# Reading a nanobody interface with an acyl carrier protein

The target is an acyl carrier protein from Actinomycetes, possibly one domain of a larger protein. The site in question is mostly helical, with some neighboring loop residues.

Target sequence: MRTDPVQAPTPTTPPTERDPIAVSATSSPQQNTTEIETGLLAFLESRVKVPVDPETDLFASGAVTSLFSLELVVHVETAYGVAVGGADLTLDNFRTVRAMTALVGRLRADTTGGTDA

Starting nanobody (VHH): QVQLQESGGGLVQAGGSLRLSCAASGYTDEGLSMGWYRQAPGKEREFVAAIMRTRRTYYADSVKGRFTISRDNAKNTVYLQMNSLKPEDTAVYYCAAIRLNPGGMQEYWGQGTQVTVSS

This is the structural model for those sequences.
């Protein structure tokens, strides 16, 4: 047990291992798009009465009402550390899990990329 | 279990004002996200305004600038101040609340209160 794990300066290994810890990259490694999508599905599955997949239209199916759609916005903001501004607060961005996942990815990229215009 | 009781509806002339109240009982958690919907005869129920647990508010475009939603957490009551009322605001107004639990979501609805705006 002699190989000091941390002495190696680098990002290549360590038991600390598992990749996701090196978050110094520009893209946020908090969660990749698959993890965001899976998390949103899990959130919805526990709260709506119909099966949901990433392409399910949440409003046409009746899975989400208007009031719940606003709770969904709050959930997205708090779970993924993003702010959904007025221009992004649209039905299309929240119509499917796939759309919300894309919105989160875009908002994170904008935040790390600097200012709005 | 949450129960919602609306009050404050009635008959008012165009240009007038009404204030609706929705008192929530049976609630034990801090803050519910609550809102108002309305349904005119022969129409689908439509969203009017909401105030979330985070205090963020939302309004339908047709009522922005005329209606204000607010809450009194000490009384578990949400208010809808309706100013500059128009005949097209005539509807039954429903209070709604949503409660998210682990493993579920519950929506609660009041019985509705009639608002009639005469021209």
């Amino acid at each position: 047990m002699r190989t000091d794990p941390v002495q190696a300066p680098t990002p290549t290994t360590p038991p600390t291992e598992r990749d996701p810890i090196a978050v110094s990259a520009t893209s946020s490694p908090q969660q990749n798009t698959t993890e965001i999508e899976t998390g949103l599905l899990a959130f919805l599955e526990s709260r709506v009465k119909v099966p949901v997949d990433p392409e399910t239209d949440l409003f046409a199916s009746g899975a989400v009402t208007s009031l719940f759609s606003l709770e969904l916005v709050v959930h997205v903001e708090t779970a993924y550390g993003v702010a959904v501004g007025g221009a992004d607060l649209t039905l299309d961005n929240f119509r499917t899990v796939r759309a919300m996942t894309a919105l989160v990815g875009r908002l994170r990229a904008d935040t790390t990329g600097g200012t709005d215009a | 279990q949450v129960q919602l009781q609306e009050s404050g509806g009635g008959l008012v002339q165009a240009g007038g004002s009404l204030r609706l109240s929705c008192a929530a009982s049976g609630y034990t958690d801090e803050g519910l996200s609550m809102g108002w919907y309305r349904q005119a005869p022969g129409k689908e129920r439509e969203f009017v305004a909401a105030i979330m647990r985070t205090r963020r508010t939302y309004y339908a475009d047709s009522v922005k600038g005329r209606f204000t939603i607010s809450r009194d957490n000490a009384k578990n009551t949400v208010y809808l101040q309706m100013n500059s009322l128009k005949p097209e605001d005539t509807a039954v107004y429903y209070c709604a609340a949503i409660r998210l639990n682990p493993g579920g979501m519950q929506e609660y609805w009041g019985q509705g209160t009639q608002v009639t705006v005469s021209s």

Nothing here rests on a binding experiment: the structures and outcomes are all predictions. Residues are numbered sequentially along each chain, without an antibody numbering scheme. Each mutant is built on and compared with the current lead, initially the starting nanobody, which has no reliable pose on the target.

## The CDR3 loop

The first mutant carries G104T in CDR3, and the predicted effect is negative. Threonine restricts a backbone that glycine leaves flexible, but neither version docks convincingly, so contacts cannot explain the result.

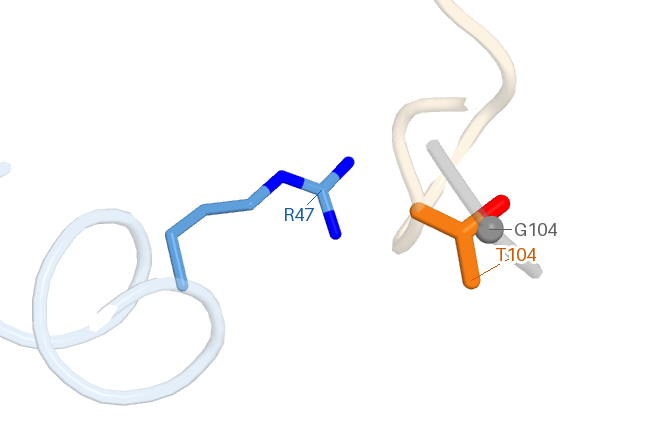
G104T near target Arg47, with the old binder laid onto the new pose; close-ups show the old side chain in gray, the new in orange and target residues in blue. Dashes in these pictures mark polar contacts in a single prediction; the text goes by what most predictions agree on, which may be fewer bonds.

Pairing I98L with N101T, both in CDR3, leaves the prediction essentially unchanged. There is still no trustworthy pose to interpret, and neither swap is kept.

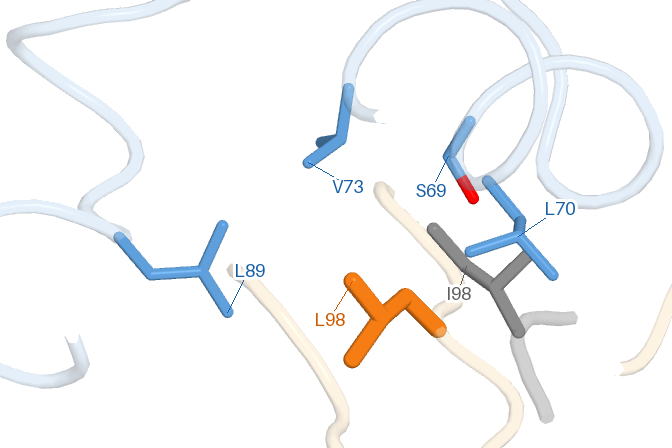
I98L near target Ser69, Leu70, Val73 and Leu89, with the old binder overlaid on the new pose.

On its own, I98L is expected to hurt. N101T may therefore have offset its cost in the pair, though the docking is too uncertain to say how. The starting nanobody remains the current lead.

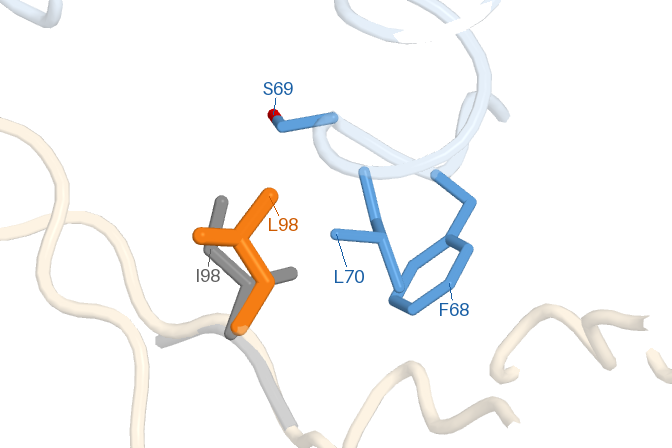
I98L beside target Phe68, Ser69 and Leu70, with the old binder overlaid on the new pose.

## The helix around target Leu70 and its neighboring loop

Next comes M52F in CDR2, and the predicted effect is strongly positive. A credible pose appears, with binder Phe52 resting against target Leu70, Val73 and Val74. A broad, rigid ring plausibly covers this hydrophobic patch better than flexible methionine does. This mutant becomes the current lead.

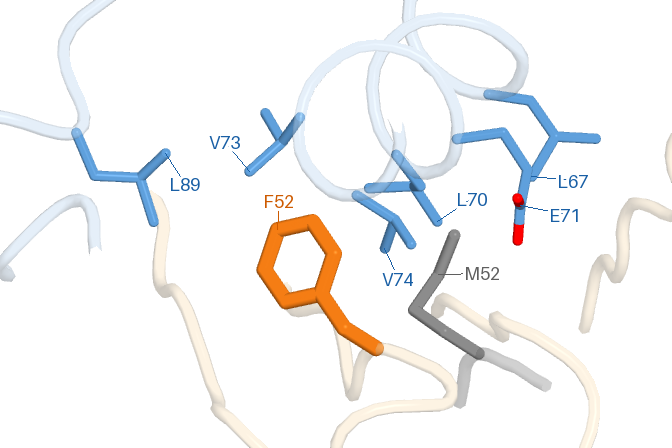
M52F among target Leu67, Leu70, Glu71, Val73, Val74 and Leu89.

On this background, I98L is expected to hurt badly. Binder Ile98 nestles against target Leu67, Phe68 and Glu71, whereas the leucine version cannot be placed reliably. The two side chains are the same size, so the position of the branch probably matters.

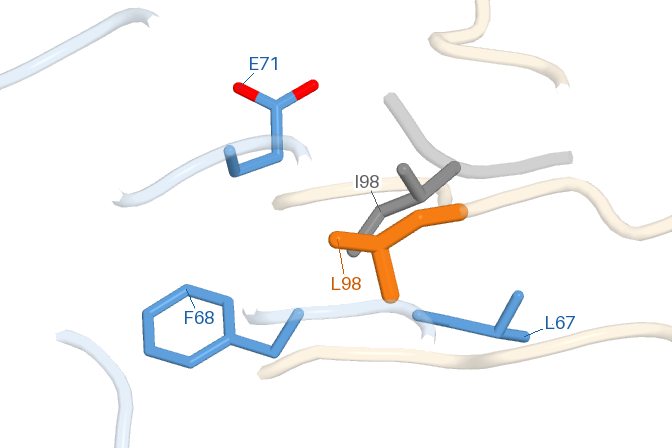
I98L with target Leu67, Phe68 and Glu71.

Together, G35A in CDR1 and Y58M in CDR2 are expected to help. Binder Gly35 only grazes target Leu70, while alanine brushes both Leu67 and Leu70. Binder Tyr58 lies against target Leu89 and hydrogen-bonds to its backbone; methionine keeps the packing and gives up the bond. A better nonpolar fit may outweigh that loss, but the credit cannot be assigned to either swap. Both join the current lead.

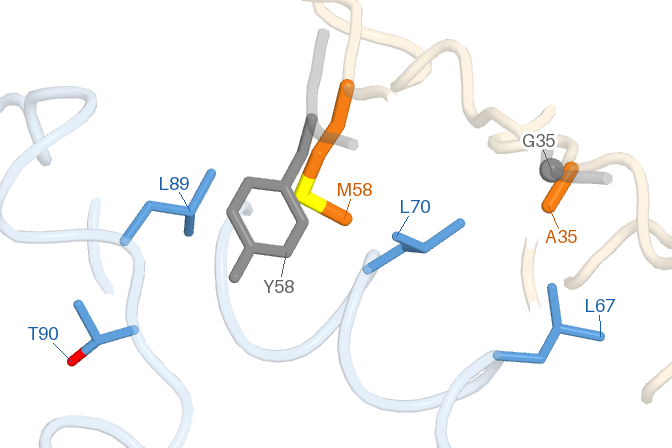
Y58M and G35A with target Leu67, Leu70, Leu89 and Thr90.

## Around target Glu77, Arg47 and Glu71

For R56Y in CDR2 with L100T in CDR3, the predicted effect is strongly negative. Binder Arg56 forms a salt bridge with target Glu77 and a hydrogen bond to the backbone of Val84, while binder Leu100 sits against target Phe43, Phe68 and Glu71. The mutant has no dependable pose. Tyrosine lacks the charge and threonine offers less hydrophobic surface, so either could be responsible.

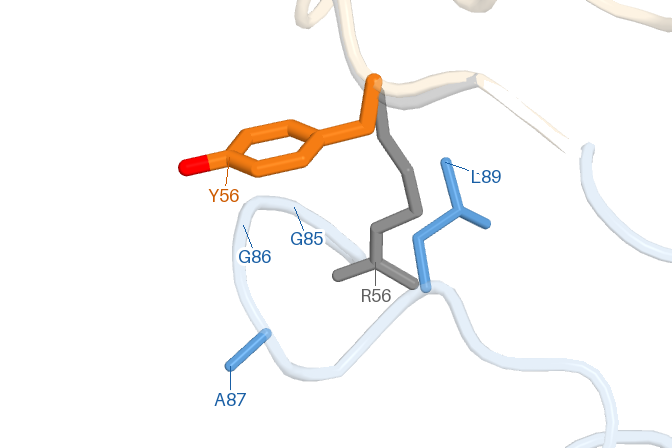
R56Y near target Gly85, Gly86, Ala87 and Leu89, with the old binder overlaid on the new pose.

The CDR3 swap G104R is expected to hurt. The backbone of binder Gly104 hydrogen-bonds to target Arg47, whereas arginine makes only glancing contact with target Ser46 and Arg47. Charge repulsion could contribute, but neutral threonine also fared worse earlier, which suggests that the loop prefers glycine's small size or flexibility.

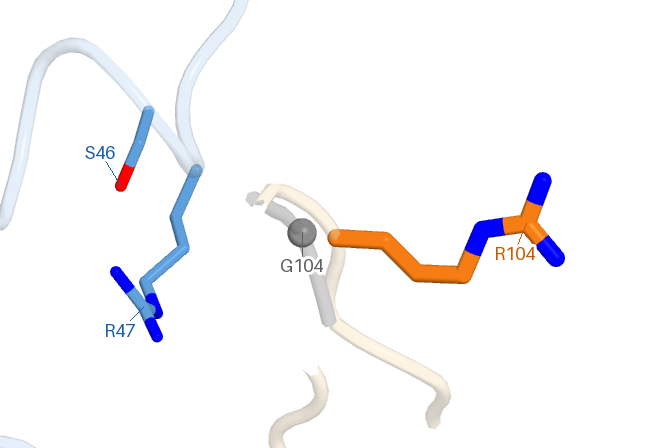
G104R beside target Ser46 and Arg47.

In CDR1, S33V has a large negative predicted effect. Binder Ser33 fits against target Leu70 and Glu71 and hydrogen-bonds to the glutamate; with valine, the docking becomes uncertain. Replacing a small hydroxyl with nonpolar bulk likely deprives that carboxylate of a partner.

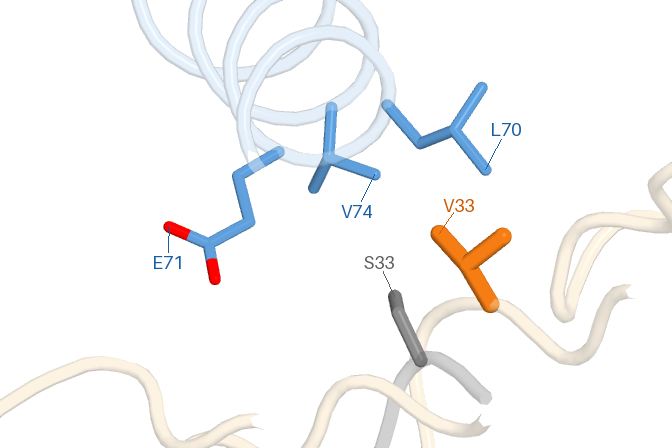
S33V with target Leu70, Glu71 and Val74.

Combining R53S in CDR2 with N101Q in CDR3 is expected to hurt severely. Binder Arg53 lies along target Glu71 and forms a salt bridge with it, and the backbone of binder Asn101 hydrogen-bonds to target Arg47. No convincing pose survives. The missing charge is a tempting explanation, since glutamine could in principle keep a backbone bond, but neither swap is tested alone.

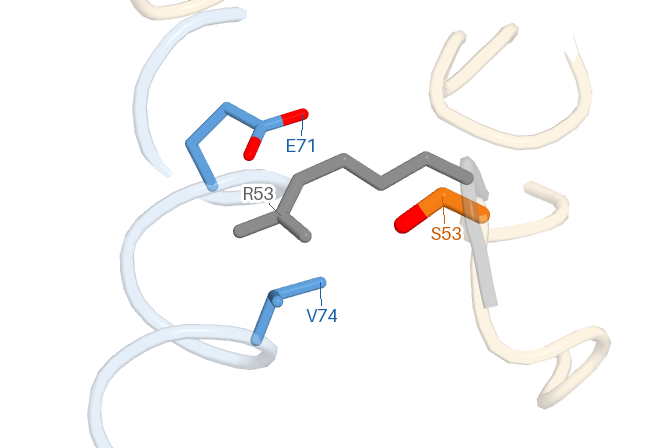
R53S with target Glu71 and Val74.

With R55N in CDR2, the predicted effect is positive. Neither residue makes a lasting contact with the target, so the contacts do not explain the gain, although an indirect effect on loop shape is possible. Asn55 is carried forward in the current lead.

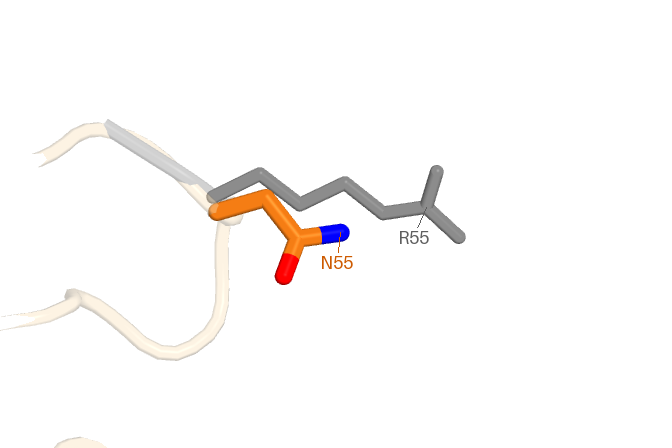
R55N, with no target residue close enough to be drawn.

## CDR3 and target Phe68

Two CDR3 swaps, I98L and M105K, together have a strongly negative predicted effect. Binder position 98 trades target Leu67 and Phe68 for Leu70 while still touching Glu71. Binder Met105 leans on target Phe68, but lysine forms a salt bridge with Glu71 instead. In CDR2, binder Arg53 and Thr54 also lose their packing against target Glu71 and Val74, respectively, so the disturbance reaches beyond the edited loop.

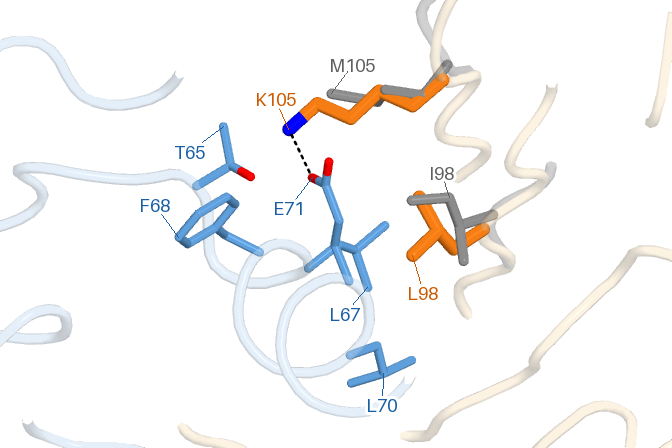
I98L and M105K with target Thr65, Leu67, Phe68, Leu70 and Glu71, with the old binder overlaid on the new pose.

Taken alone, M105K is expected to hurt a great deal. Lysine again leaves target Phe68 for Glu71, and binder Thr54 again loses target Val74. That glutamate already has binder Ser33 and Arg53 as partners in the current lead, so another probably adds too little to repay the lost hydrophobic contact.

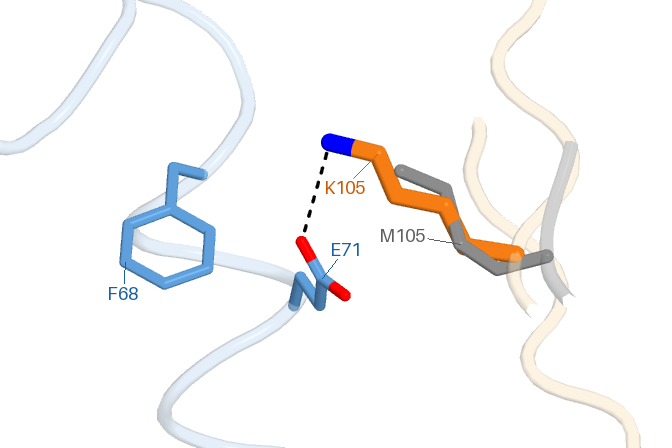
M105K with target Phe68 and Glu71, with the old binder overlaid on the new pose.

When I98L alone goes into the current lead, the predicted effect is strongly negative. Isoleucine's fit against target Leu67, Phe68 and Glu71 gives way to an unresolved pose. Each half of the earlier pair is thus damaging by itself.

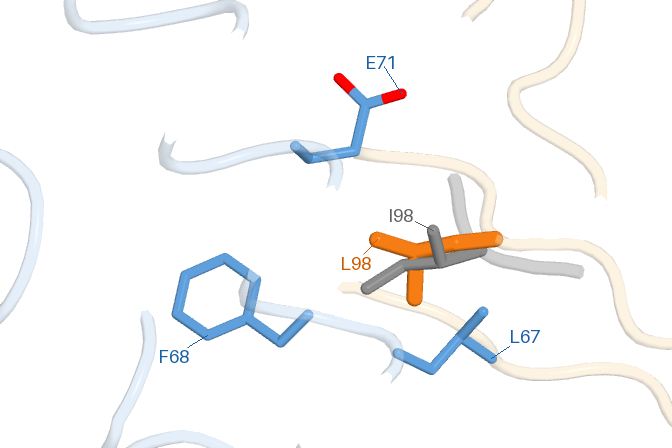
I98L beside target Leu67, Phe68 and Glu71.

## CDR1, CDR2 and target Val74

Tried with Asn55 in place, S33V is expected to hurt substantially. This time a pose is modelled, but it shifts: valine touches target Leu70 and Val74, and serine's hydrogen bond to Glu71 is gone. Binder Arg53 loses its salt bridge and packing with target Glu71, and binder Phe52 comes off target Leu70. New framework contacts, from binder Tyr37 to target Ser66 and binder Phe47 to target Leu70, do not compensate. Ser33 seems to help hold the binder in register.

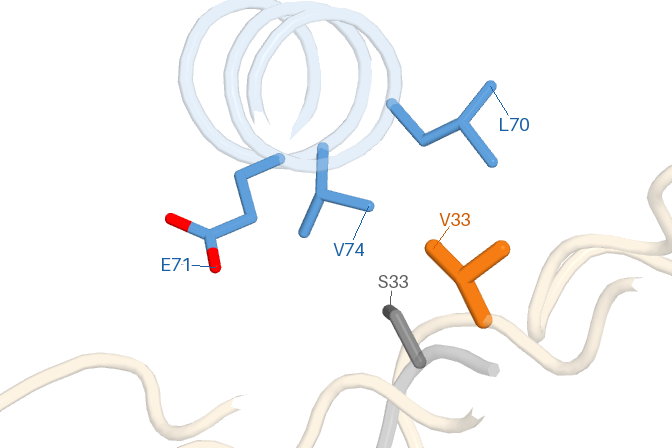
S33V beside target Leu70, Glu71 and Val74.

For T54G in CDR2, the predicted effect is large and negative. Binder Thr54 rests on target Val74, while glycine holds no stable contact. Binder Tyr37 and Met58 gain packing against target Ser66 and Leu91, respectively, but binder Arg53 loses its packing against target Glu71, and the backbones of binder Asn101 and Gly104 release target Arg47. A smaller residue and a looser CDR2 may unsettle the wider interface.

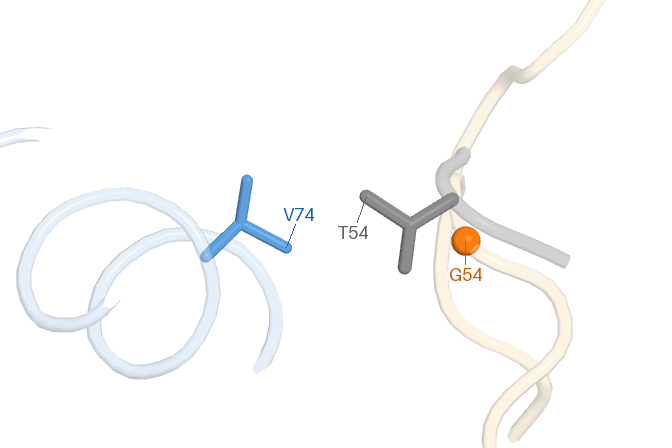
T54G with target Val74.

## The interface as a whole

The best design overall carries G35A, M52F, R55N and Y58M. Their combined predicted effect relative to the start is strongly positive, though confidence in the modelled interface is only moderate.

Final sequence: QVQLQESGGGLVQAGGSLRLSCAASGYTDEGLSMAWYRQAPGKEREFVAAIFRTNRTMYADSVKGRFTISRDNAKNTVYLQMNSLKPEDTAVYYCAAIRLNPGGMQEYWGQGTQVTVSS

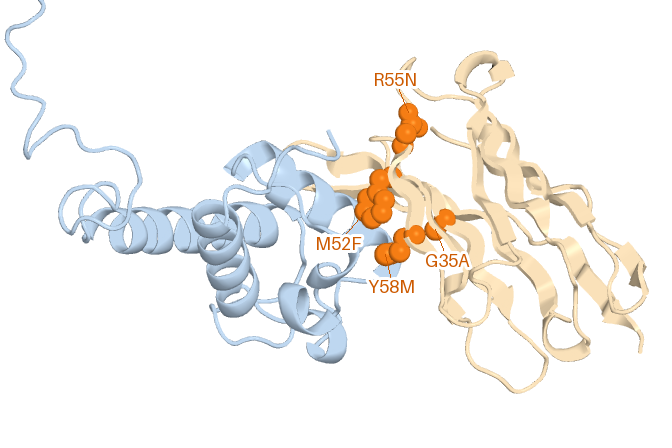
The whole final complex, with the target in pale blue, the binder in pale orange and the side chains that differ from the start as orange spheres.

The predictions favor a binder that covers the target's hydrophobic surface with well-fitted side chains. That means an aromatic ring at binder position 52 for target Leu70, Val73 and Val74, isoleucine at 98 for target Leu67 and Phe68, and nonpolar methionine at 105 for that same phenylalanine. Binder Ala35 and Met58 are favored as a pair, and asparagine is preferred to arginine at 55 without a direct contact.

On the polar side, they favor a small hydrogen-bonding residue at binder position 33 for target Glu71. Binder Arg53 and Arg56 pair with target Glu71 and Glu77, and binder Leu100 covers target Phe43 and Phe68; these look worth keeping, though each is changed only in a double mutant. The swaps to avoid, by these predictions, are valine at 33, glycine at 54, leucine at 98, larger residues at 104, and a lysine at 105 that gains a salt bridge at the cost of packing.